# Mutating an antibody against a DUF2922 protein

The target is a DUF2922 domain-containing protein from Phascolarctobacterium, possibly just one domain of it. An antibody Fv meets it at a site made of helix, strands and a short loop.

Target: MNVEKNLELYFKNEKGKTVTLVVKEPADGLELATVANAQKEIVAANVFTTSGGDLKEAAGASYVTKDVEPLA

Starting Fv: VH: QVQLQQPGAELVRPGASVKLSCKASGYTFTTAYINWFKQRPDQGLEWIGRILPYSDYIHYNQKFKDKAILTVDRSSSTAYMQLSSLTSEDSAVYYCTRAPIEYTPYNNNVYWGQGTSVTVSS VL: DVVMTQTPLSLPVSLGDQASISCRSSQTLDDDDGDIDLHWYLQKPGQSPKLLIYKASNRASGVPDRFSGSGSGTDFTLKISRVEAEDLGVYFCSQDKYDTETFGGGTKLEIK

A model of the two together, with the target as the first chain:
Amino acid sequence: MNVEKNLELYFKNEKGKTVTLVVKEPADGLELATVANAQKEIVAANVFTTSGGDLKEAAGASYVTKDVEPLA
Amino acid sequence: QVQLQQPGAELVRPGASVKLSCKASGYTFTTAYINWFKQRPDQGLEWIGRILPYSDYIHYNQKFKDKAILTVDRSSSTAYMQLSSLTSEDSAVYYCTRAPIEYTPYNNNVYWGQGTSVTVSS
Amino acid sequence: DVVMTQTPLSLPVSLGDQASISCRSSQTLDDDDGDIDLHWYLQKPGQSPKLLIYKASNRASGVPDRFSGSGSGTDFTLKISRVEAEDLGVYFCSQDKYDTETFGGGTKLEIK
């Protein structure tokens, strides 16, 4: 597999540190509002705990493409 | 080039409200905080609060929670701060800033608007 | 709120001198993860503030290497190795570790 596409969801936790959740094989062309609202629901559900506390804030999202070419 | 454009001055009467604007350009508006600050000559700098345009998440200084309302308009890349029930204590220069969500070697600057001078007089 | 205390209030210098400005916080600014949420700004006359140092010791992009920050816990120092005319103005420290961001009262760097 040479190309991998993920959706990275960024959050701030209680200590203000960025936490990234990775969604593999995301749908293409997701709208900002749709992703932001899903992140707000993740924060509201309060189901994740990190070393810096619970998630407090949806802080952004990116599609991330990784092209991996193995050496011979 | 990151720029934050603020009107230079506002003259308002006691008891009125004013809505200060901060138009951002030169970056993707949703990717950074907008902070607001108050500066008076004898009182230094006070942080009013911040808003993240991505999510409309707002964090106020409790001192300003009943004074200021922060909003954004993503379609125009503009942040707003409404100040209510103005008194002479609200006369100050008000700055907006763009600050990174996370400081990195590649994203480590805070950009300031030129400030809006608000004068409250009868 | 975290009180930020700067000394001196005024620092007269000659061009080319080394300058040192102190900032003390009422609570530790060290994070459990090793970050230090202390920042330094310069406000030149008639201008808005500009970030110089973030996270106690890191220069913001475009800041000359004659500026350096150090310290941890509650005691912090900004040093200017050779003061130039463009360095004159008021320096502020700030913290954003706690819920309310707060600033020191400022140190005016001025010519003797």

Residues are numbered sequentially along each chain. The heavy chain's CDR-H2 loop lies where the target's helical Leu32, Ala36, Gln39 and Lys40 adjoin a strand running from Lys56 to Ala61. CDR-H3 reaches target Lys12 and Thr18, while light-chain aspartates pair with target Lys15 and Lys17. None of these antibodies has been made or assayed, so structures and binding effects alike are predictions.

## Heavy-chain Tyr33 to Gln and Ser55 to Asp

Changing heavy-chain Tyr33 to Gln and Ser55 to Asp reduces predicted binding. Originally, the tyrosine rests against target Glu57 and hydrogen-bonds to it, while the serine makes backbone-mediated hydrogen bonds with target Lys40 and Ala58. The mutant cannot be placed reliably, and neither mutation can be blamed alone. The starting design remains the running best.

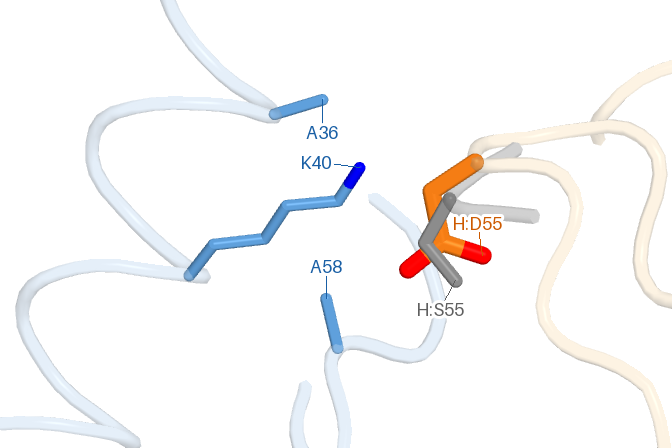
Heavy-chain Ser55 to Asp near target Ala36, Lys40 and Ala58, with the old side chain gray, the new one orange and target residues blue. The close-ups each come from a single predicted structure, whose polar contacts are dashed; the discussion ignores those that don't recur across predictions.

## Heavy-chain Leu52 to Ile and Tyr54 to Phe

Together, heavy-chain Leu52 to Ile and Tyr54 to Phe are predicted to boost binding. Isoleucine touches target Ala59, as leucine does. Phenylalanine gives up the tyrosine's hydrogen bond to target Gln39, but keeps the ring's contacts with Leu32, Ala36, Gln39 and Ala58 through Gly60, and adds Ala61. This largely nonpolar patch may suit a ring without a hydroxyl, though the two mutations are not separated here. Both are carried forward.

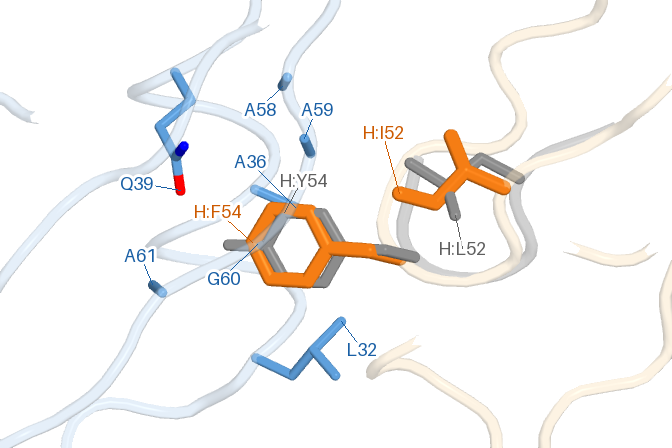
Heavy-chain Leu52 to Ile and Tyr54 to Phe with target Leu32, Ala36, Gln39 and Ala58 through Ala61.

## Heavy-chain Ile52 to Leu and Ser55 to Asp

Predicted binding is reduced by heavy-chain Ile52 to Leu with Ser55 to Asp. Leucine still touches target Ala59. Aspartate lies against target Lys40 but lacks the serine's hydrogen bond to the Ala58 backbone, and heavy-chain Phe54 loses target Ala59. New hydrogen bonds elsewhere, to target Lys12 and Glu57, apparently do not make up for the looser fit along the strand.

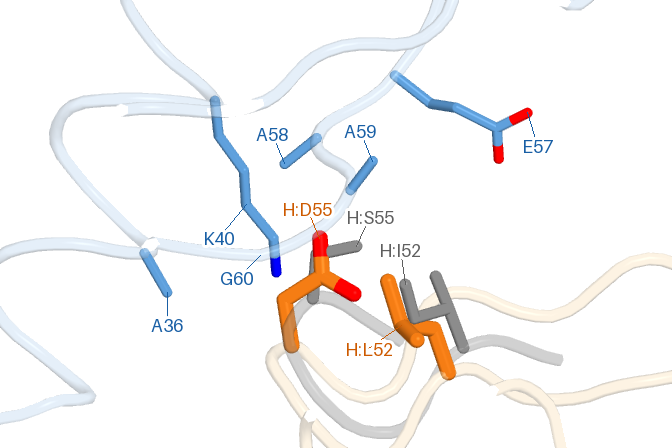
Heavy-chain Ile52 to Leu and Ser55 to Asp with target Lys40, Ala58 and Ala59.

## Heavy-chain Phe54 to Tyr and Tyr57 to Gly

Pairing heavy-chain Phe54 to Tyr with Tyr57 to Gly is predicted to diminish binding. The restored tyrosine hydrogen-bonds to target Gln39 and the Ala36 backbone but loses Ala61. Glycine only grazes target Glu57, whereas the ring it replaces covers both Lys56 and Glu57. The lost packing plausibly outweighs the added hydrogen bonds.

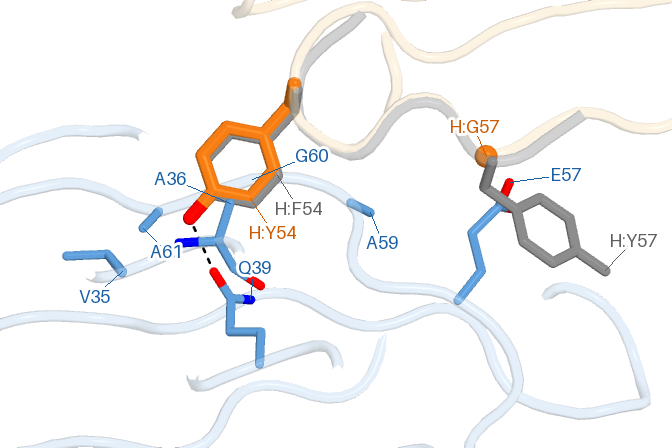
Heavy-chain Phe54 to Tyr and Tyr57 to Gly with target Ala36, Gln39, Glu57 and Ala61.

## Heavy-chain Tyr57 to Lys

With heavy-chain Tyr57 to Lys, predicted binding is greatly reduced. No dependable arrangement of the complex emerges, so the lysine's contacts are unknown. Although its charge could complement target Glu57, a flexible chain probably substitutes poorly for a flat ring lying across Lys56 and Glu57.

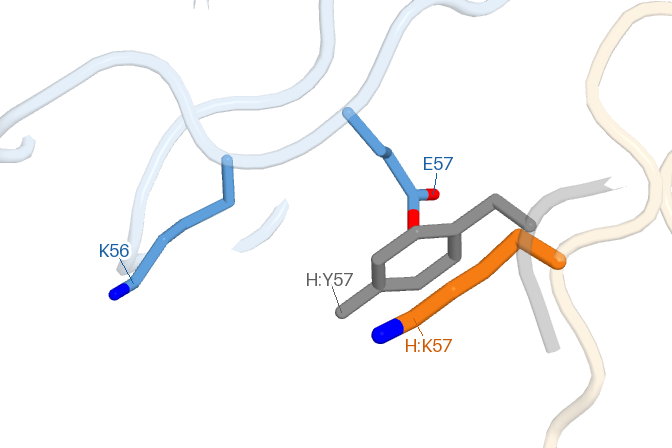
Heavy-chain Tyr57 to Lys beside target Lys56 and Glu57.

## Heavy-chain Ile52 to Asn and Ser55 to Asn

The mutant combining heavy-chain Ile52 to Asn and Ser55 to Asn has reduced predicted binding. Position 52 trades packing on target Ala59 for a hydrogen bond to its backbone. Position 55 keeps its bond to target Ala58 but loses its packing there and its bond to Lys40. Heavy-chain Phe54 also loses target Ala58 and Ala59, suggesting that the pair unsettles the loop.

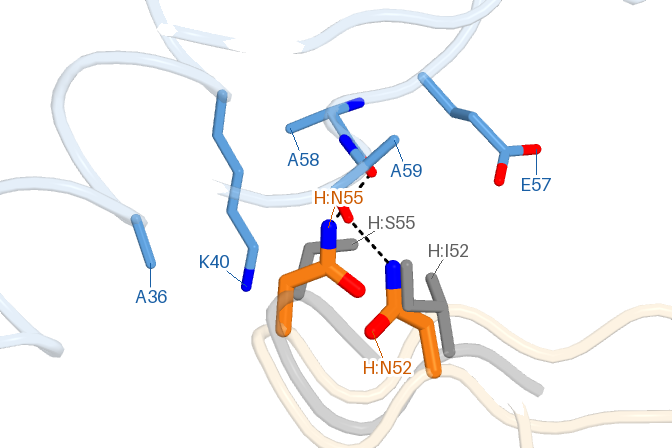
Heavy-chain Ile52 to Asn and Ser55 to Asn with target Lys40, Ala58 and Ala59.

## Heavy-chain Ile58 to Thr

Heavy-chain Ile58 to Thr improves predicted binding and joins the running best. Neither side chain touches the target consistently, but neighboring heavy-chain Tyr57 gains contact with target Lys40 and Ala58. The benefit may therefore be indirect, arising from how the loop presents that ring.

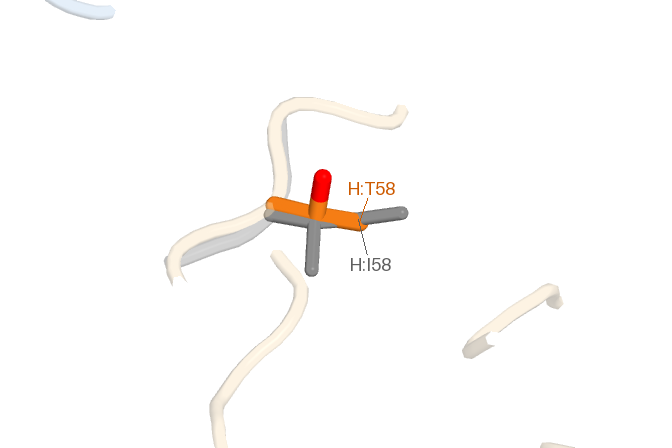
Heavy-chain Ile58 to Thr, with no target residue close enough to draw.

## Heavy-chain Ser55 to Lys and Asp56 to Tyr

Heavy-chain Ser55 to Lys plus Asp56 to Tyr is predicted to diminish binding sharply. In the running best, the serine fits against target Ala58 and bonds with it and Lys40, while the aspartate merely brushes Lys40. The mutant has no trustworthy placement. Crowding by two larger residues, or added positive charge near target Lys40, could be responsible.

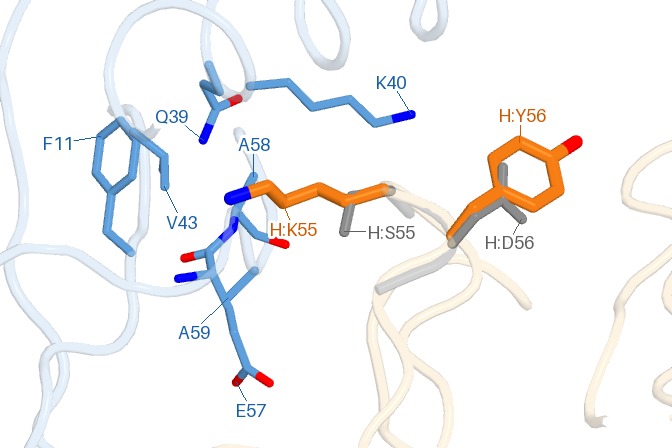
Heavy-chain Ser55 to Lys and Asp56 to Tyr, overlaid on the earlier design's pose, with target Gln39, Lys40 and Ala58.

## Heavy-chain Ile52 to Asn

Made alone, heavy-chain Ile52 to Asn is predicted to boost binding, and it is kept. Isoleucine simply rests on target Glu57 and Ala59, whereas asparagine hydrogen-bonds to Glu57 and the Ala59 backbone. Heavy-chain Tyr33 also engages target Glu57, although heavy-chain Arg50 loses its salt bridge there, and heavy-chain Tyr57 shifts from target Lys40 and Ala58 to Lys56.

An amide seems well matched to the strand's available polar groups. That points to Ser55 to Asn as the liability in the earlier pair, though that mutant also lacks heavy-chain Thr58.

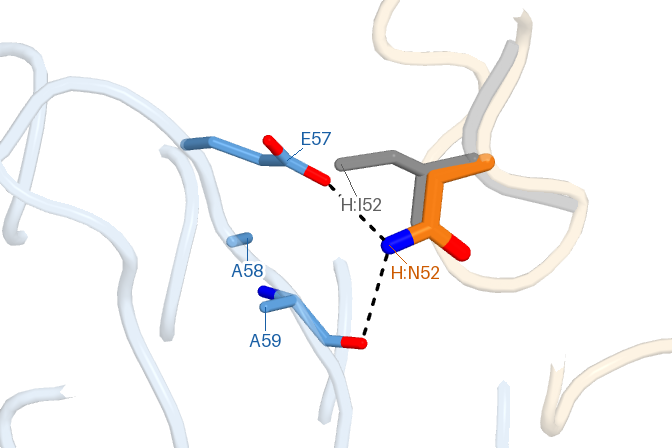
Heavy-chain Ile52 to Asn beside target Glu57, Ala58 and Ala59.

## Heavy-chain His59 to Trp and Ile101 to Tyr

Introducing heavy-chain His59 to Trp and Ile101 to Tyr greatly reduces predicted binding. The histidine hardly reaches target Lys56, while tryptophan leans on Glu57. Tyrosine retains the backbone hydrogen bond to target Lys12 and adds contact with Ala59. However, heavy-chain Asn52 shifts its backbone bond from target Ala59 to Ala58, heavy-chain Phe54 loses target Ala59, and heavy-chain Tyr57 loses target Lys56. The added bulk appears to displace more useful contacts.

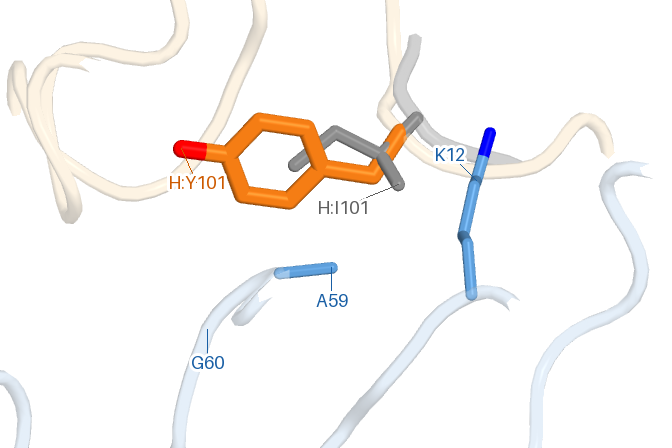
Heavy-chain Ile101 to Tyr with target Lys12, Ala59 and Gly60.

## Heavy-chain Phe54 to Leu

Heavy-chain Phe54 to Leu is predicted to diminish binding severely. Phenylalanine spans the target's helix and strand, and without it the model cannot settle on a bound position. Leucine is also hydrophobic, so the ring's breadth and flatness probably matter.

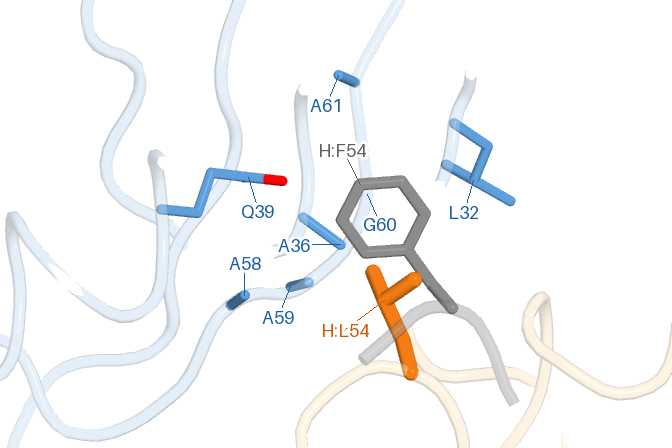
Heavy-chain Phe54 to Leu with target Leu32, Ala36, Gln39 and Ala58 through Ala61.

## Heavy-chain Tyr33 to Lys

After heavy-chain Tyr33 to Lys, predicted binding is much reduced. Lysine forms a salt bridge with target Glu57 in place of the tyrosine's hydrogen bond and packing. Pairing charges means stripping some water from both, and this bridge may not repay that cost along with the loss of the ring.

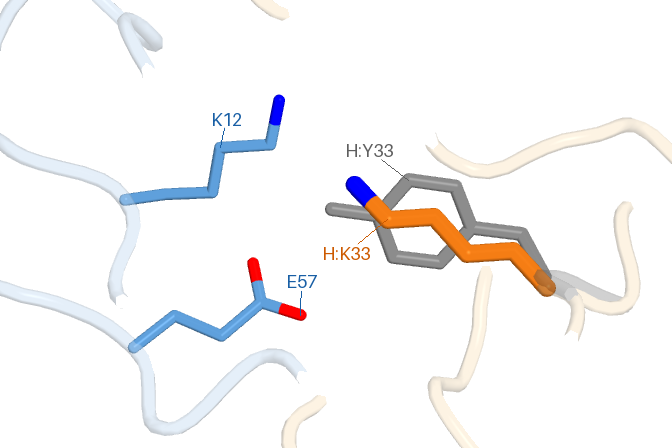
Heavy-chain Tyr33 to Lys near target Lys12 and Glu57.

## Heavy-chain Tyr33 to Pro

Mutating heavy-chain Tyr33 to Pro strongly reduces predicted binding and leaves the geometry of the complex uncertain. Proline offers neither an aromatic face nor a hydroxyl to target Glu57, and its constrained backbone may distort CDR-H1.

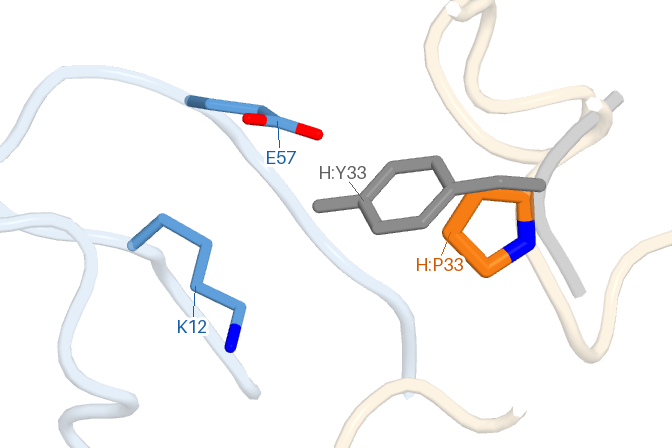
Heavy-chain Tyr33 to Pro near target Lys12 and Glu57.

## Heavy-chain Asp56 to Val

Heavy-chain Asp56 to Val is predicted to diminish binding. Aspartate only skims target Lys40, and valine makes no lasting contact, while heavy-chain Arg74 gains one with target Leu32. These contacts explain little, though aspartate might attract the lysine from a distance or support the loop's turn.

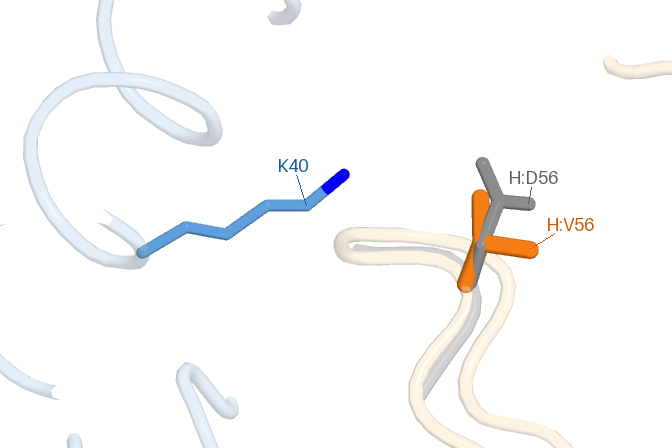
Heavy-chain Asp56 to Val near target Lys40.

## Heavy-chain Tyr57 to Asn

For heavy-chain Tyr57 to Asn, predicted binding is sharply reduced. Asparagine still touches target Glu57 and even hydrogen-bonds to it, but no longer covers Lys56. As with glycine and lysine here, the missing aromatic surface is a likely cause.

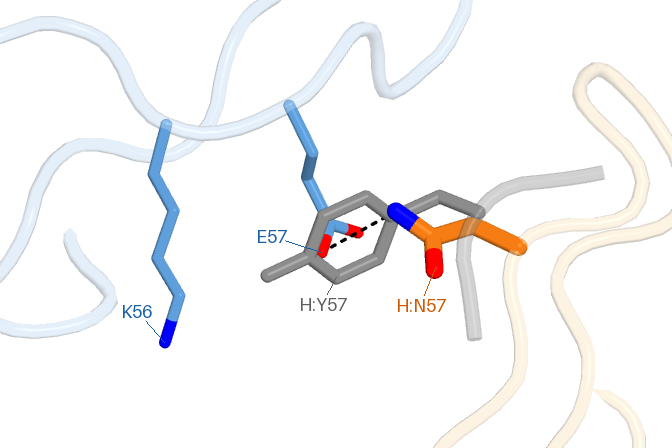
Heavy-chain Tyr57 to Asn beside target Lys56 and Glu57.

## Light-chain Lys97 to Asp and Thr100 to Ser

Light-chain Lys97 to Asp and Thr100 to Ser together improve predicted binding, and both enter the running best. Neither position holds a stable target contact before or after. Between them, however, light-chain Tyr98 now settles against target Lys12, Lys15 and Gly16. The pair may reposition CDR-L3, and the charge reversal may suit this lysine-rich surface, but neither mutation can be credited separately.

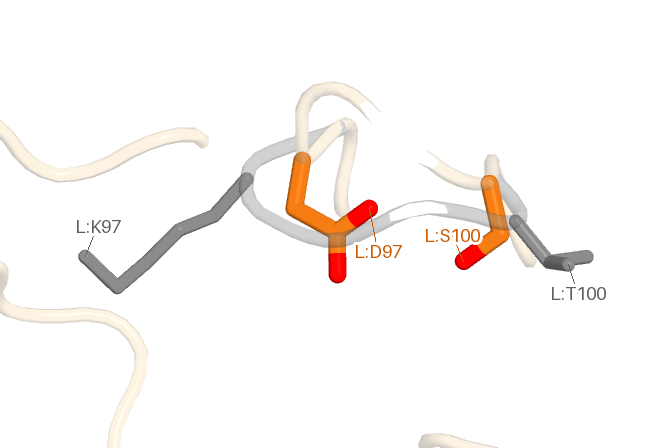
Light-chain Lys97 to Asp and Thr100 to Ser, with no target residue close enough to draw.

## Heavy-chain Asn52 to Arg and Tyr57 to Thr

Combining heavy-chain Asn52 to Arg with Tyr57 to Thr is predicted to diminish binding greatly. This removes both the amide that bonds to target Glu57 and Ala59 and the ring that covers Lys56 and Glu57. No reliable complex is obtained, but arginine may be too long for its place and threonine too small.

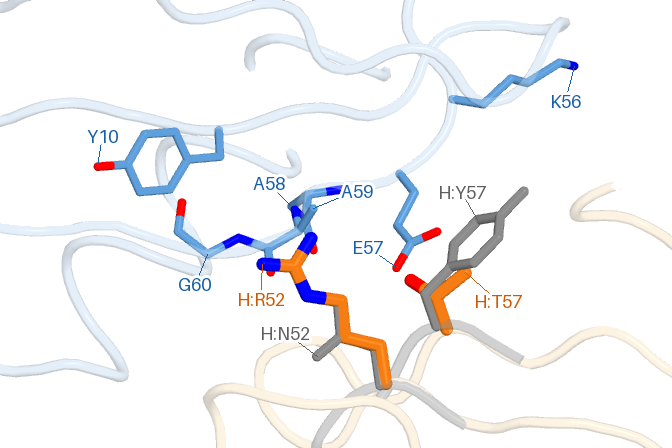
Heavy-chain Asn52 to Arg and Tyr57 to Thr, overlaid on the earlier design's pose, with target Tyr10 and Lys56 through Gly60.

## The final design and what the target wants

The best design overall is the mutant that adds light-chain Lys97 to Asp and Thr100 to Ser to heavy-chain Leu52 to Asn, Tyr54 to Phe and Ile58 to Thr. Its predicted binding is greatly improved over the start, and its interface is modelled with confidence.

Final Fv: VH: QVQLQQPGAELVRPGASVKLSCKASGYTFTTAYINWFKQRPDQGLEWIGRINPFSDYTHYNQKFKDKAILTVDRSSSTAYMQLSSLTSEDSAVYYCTRAPIEYTPYNNNVYWGQGTSVTVSS VL: DVVMTQTPLSLPVSLGDQASISCRSSQTLDDDDGDIDLHWYLQKPGQSPKLLIYKASNRASGVPDRFSGSGSGTDFTLKISRVEAEDLGVYFCSQDDYDSETFGGGTKLEIK

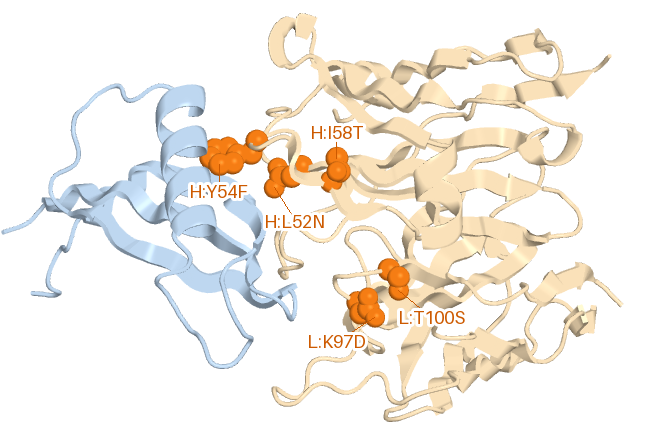
The final complex, with the target pale blue, the antibody pale orange and side chains that differ from the start as orange spheres.

The predictions favor three heavy-chain aromatics: Phe54 across the target's helix and alanine-rich strand, Tyr57 over target Lys56 and Glu57, and Tyr33 against target Glu57. Beside them, they favor compact polar residues, heavy-chain Asn52 and Ser55, that hydrogen-bond to the strand's backbone.

The target's lysines are met by acids: heavy-chain Glu102 pairs with target Lys12, and light-chain Asp31, Asp32 and Asp35 with target Lys15 and Lys17, while light-chain Tyr98 packs alongside. Residues with little direct contact also count, with heavy-chain Asp56 and Thr58 and the light-chain Asp97 and Ser100 pair preferred.

The predictions argue against replacing the three rings with nonaromatic residues, enlarging heavy-chain Ser55, or adding bulk at heavy-chain positions 59 and 101, although the last two warnings rest on paired mutations. In these models, a new hydrogen bond or salt bridge does not compensate for a lost ring.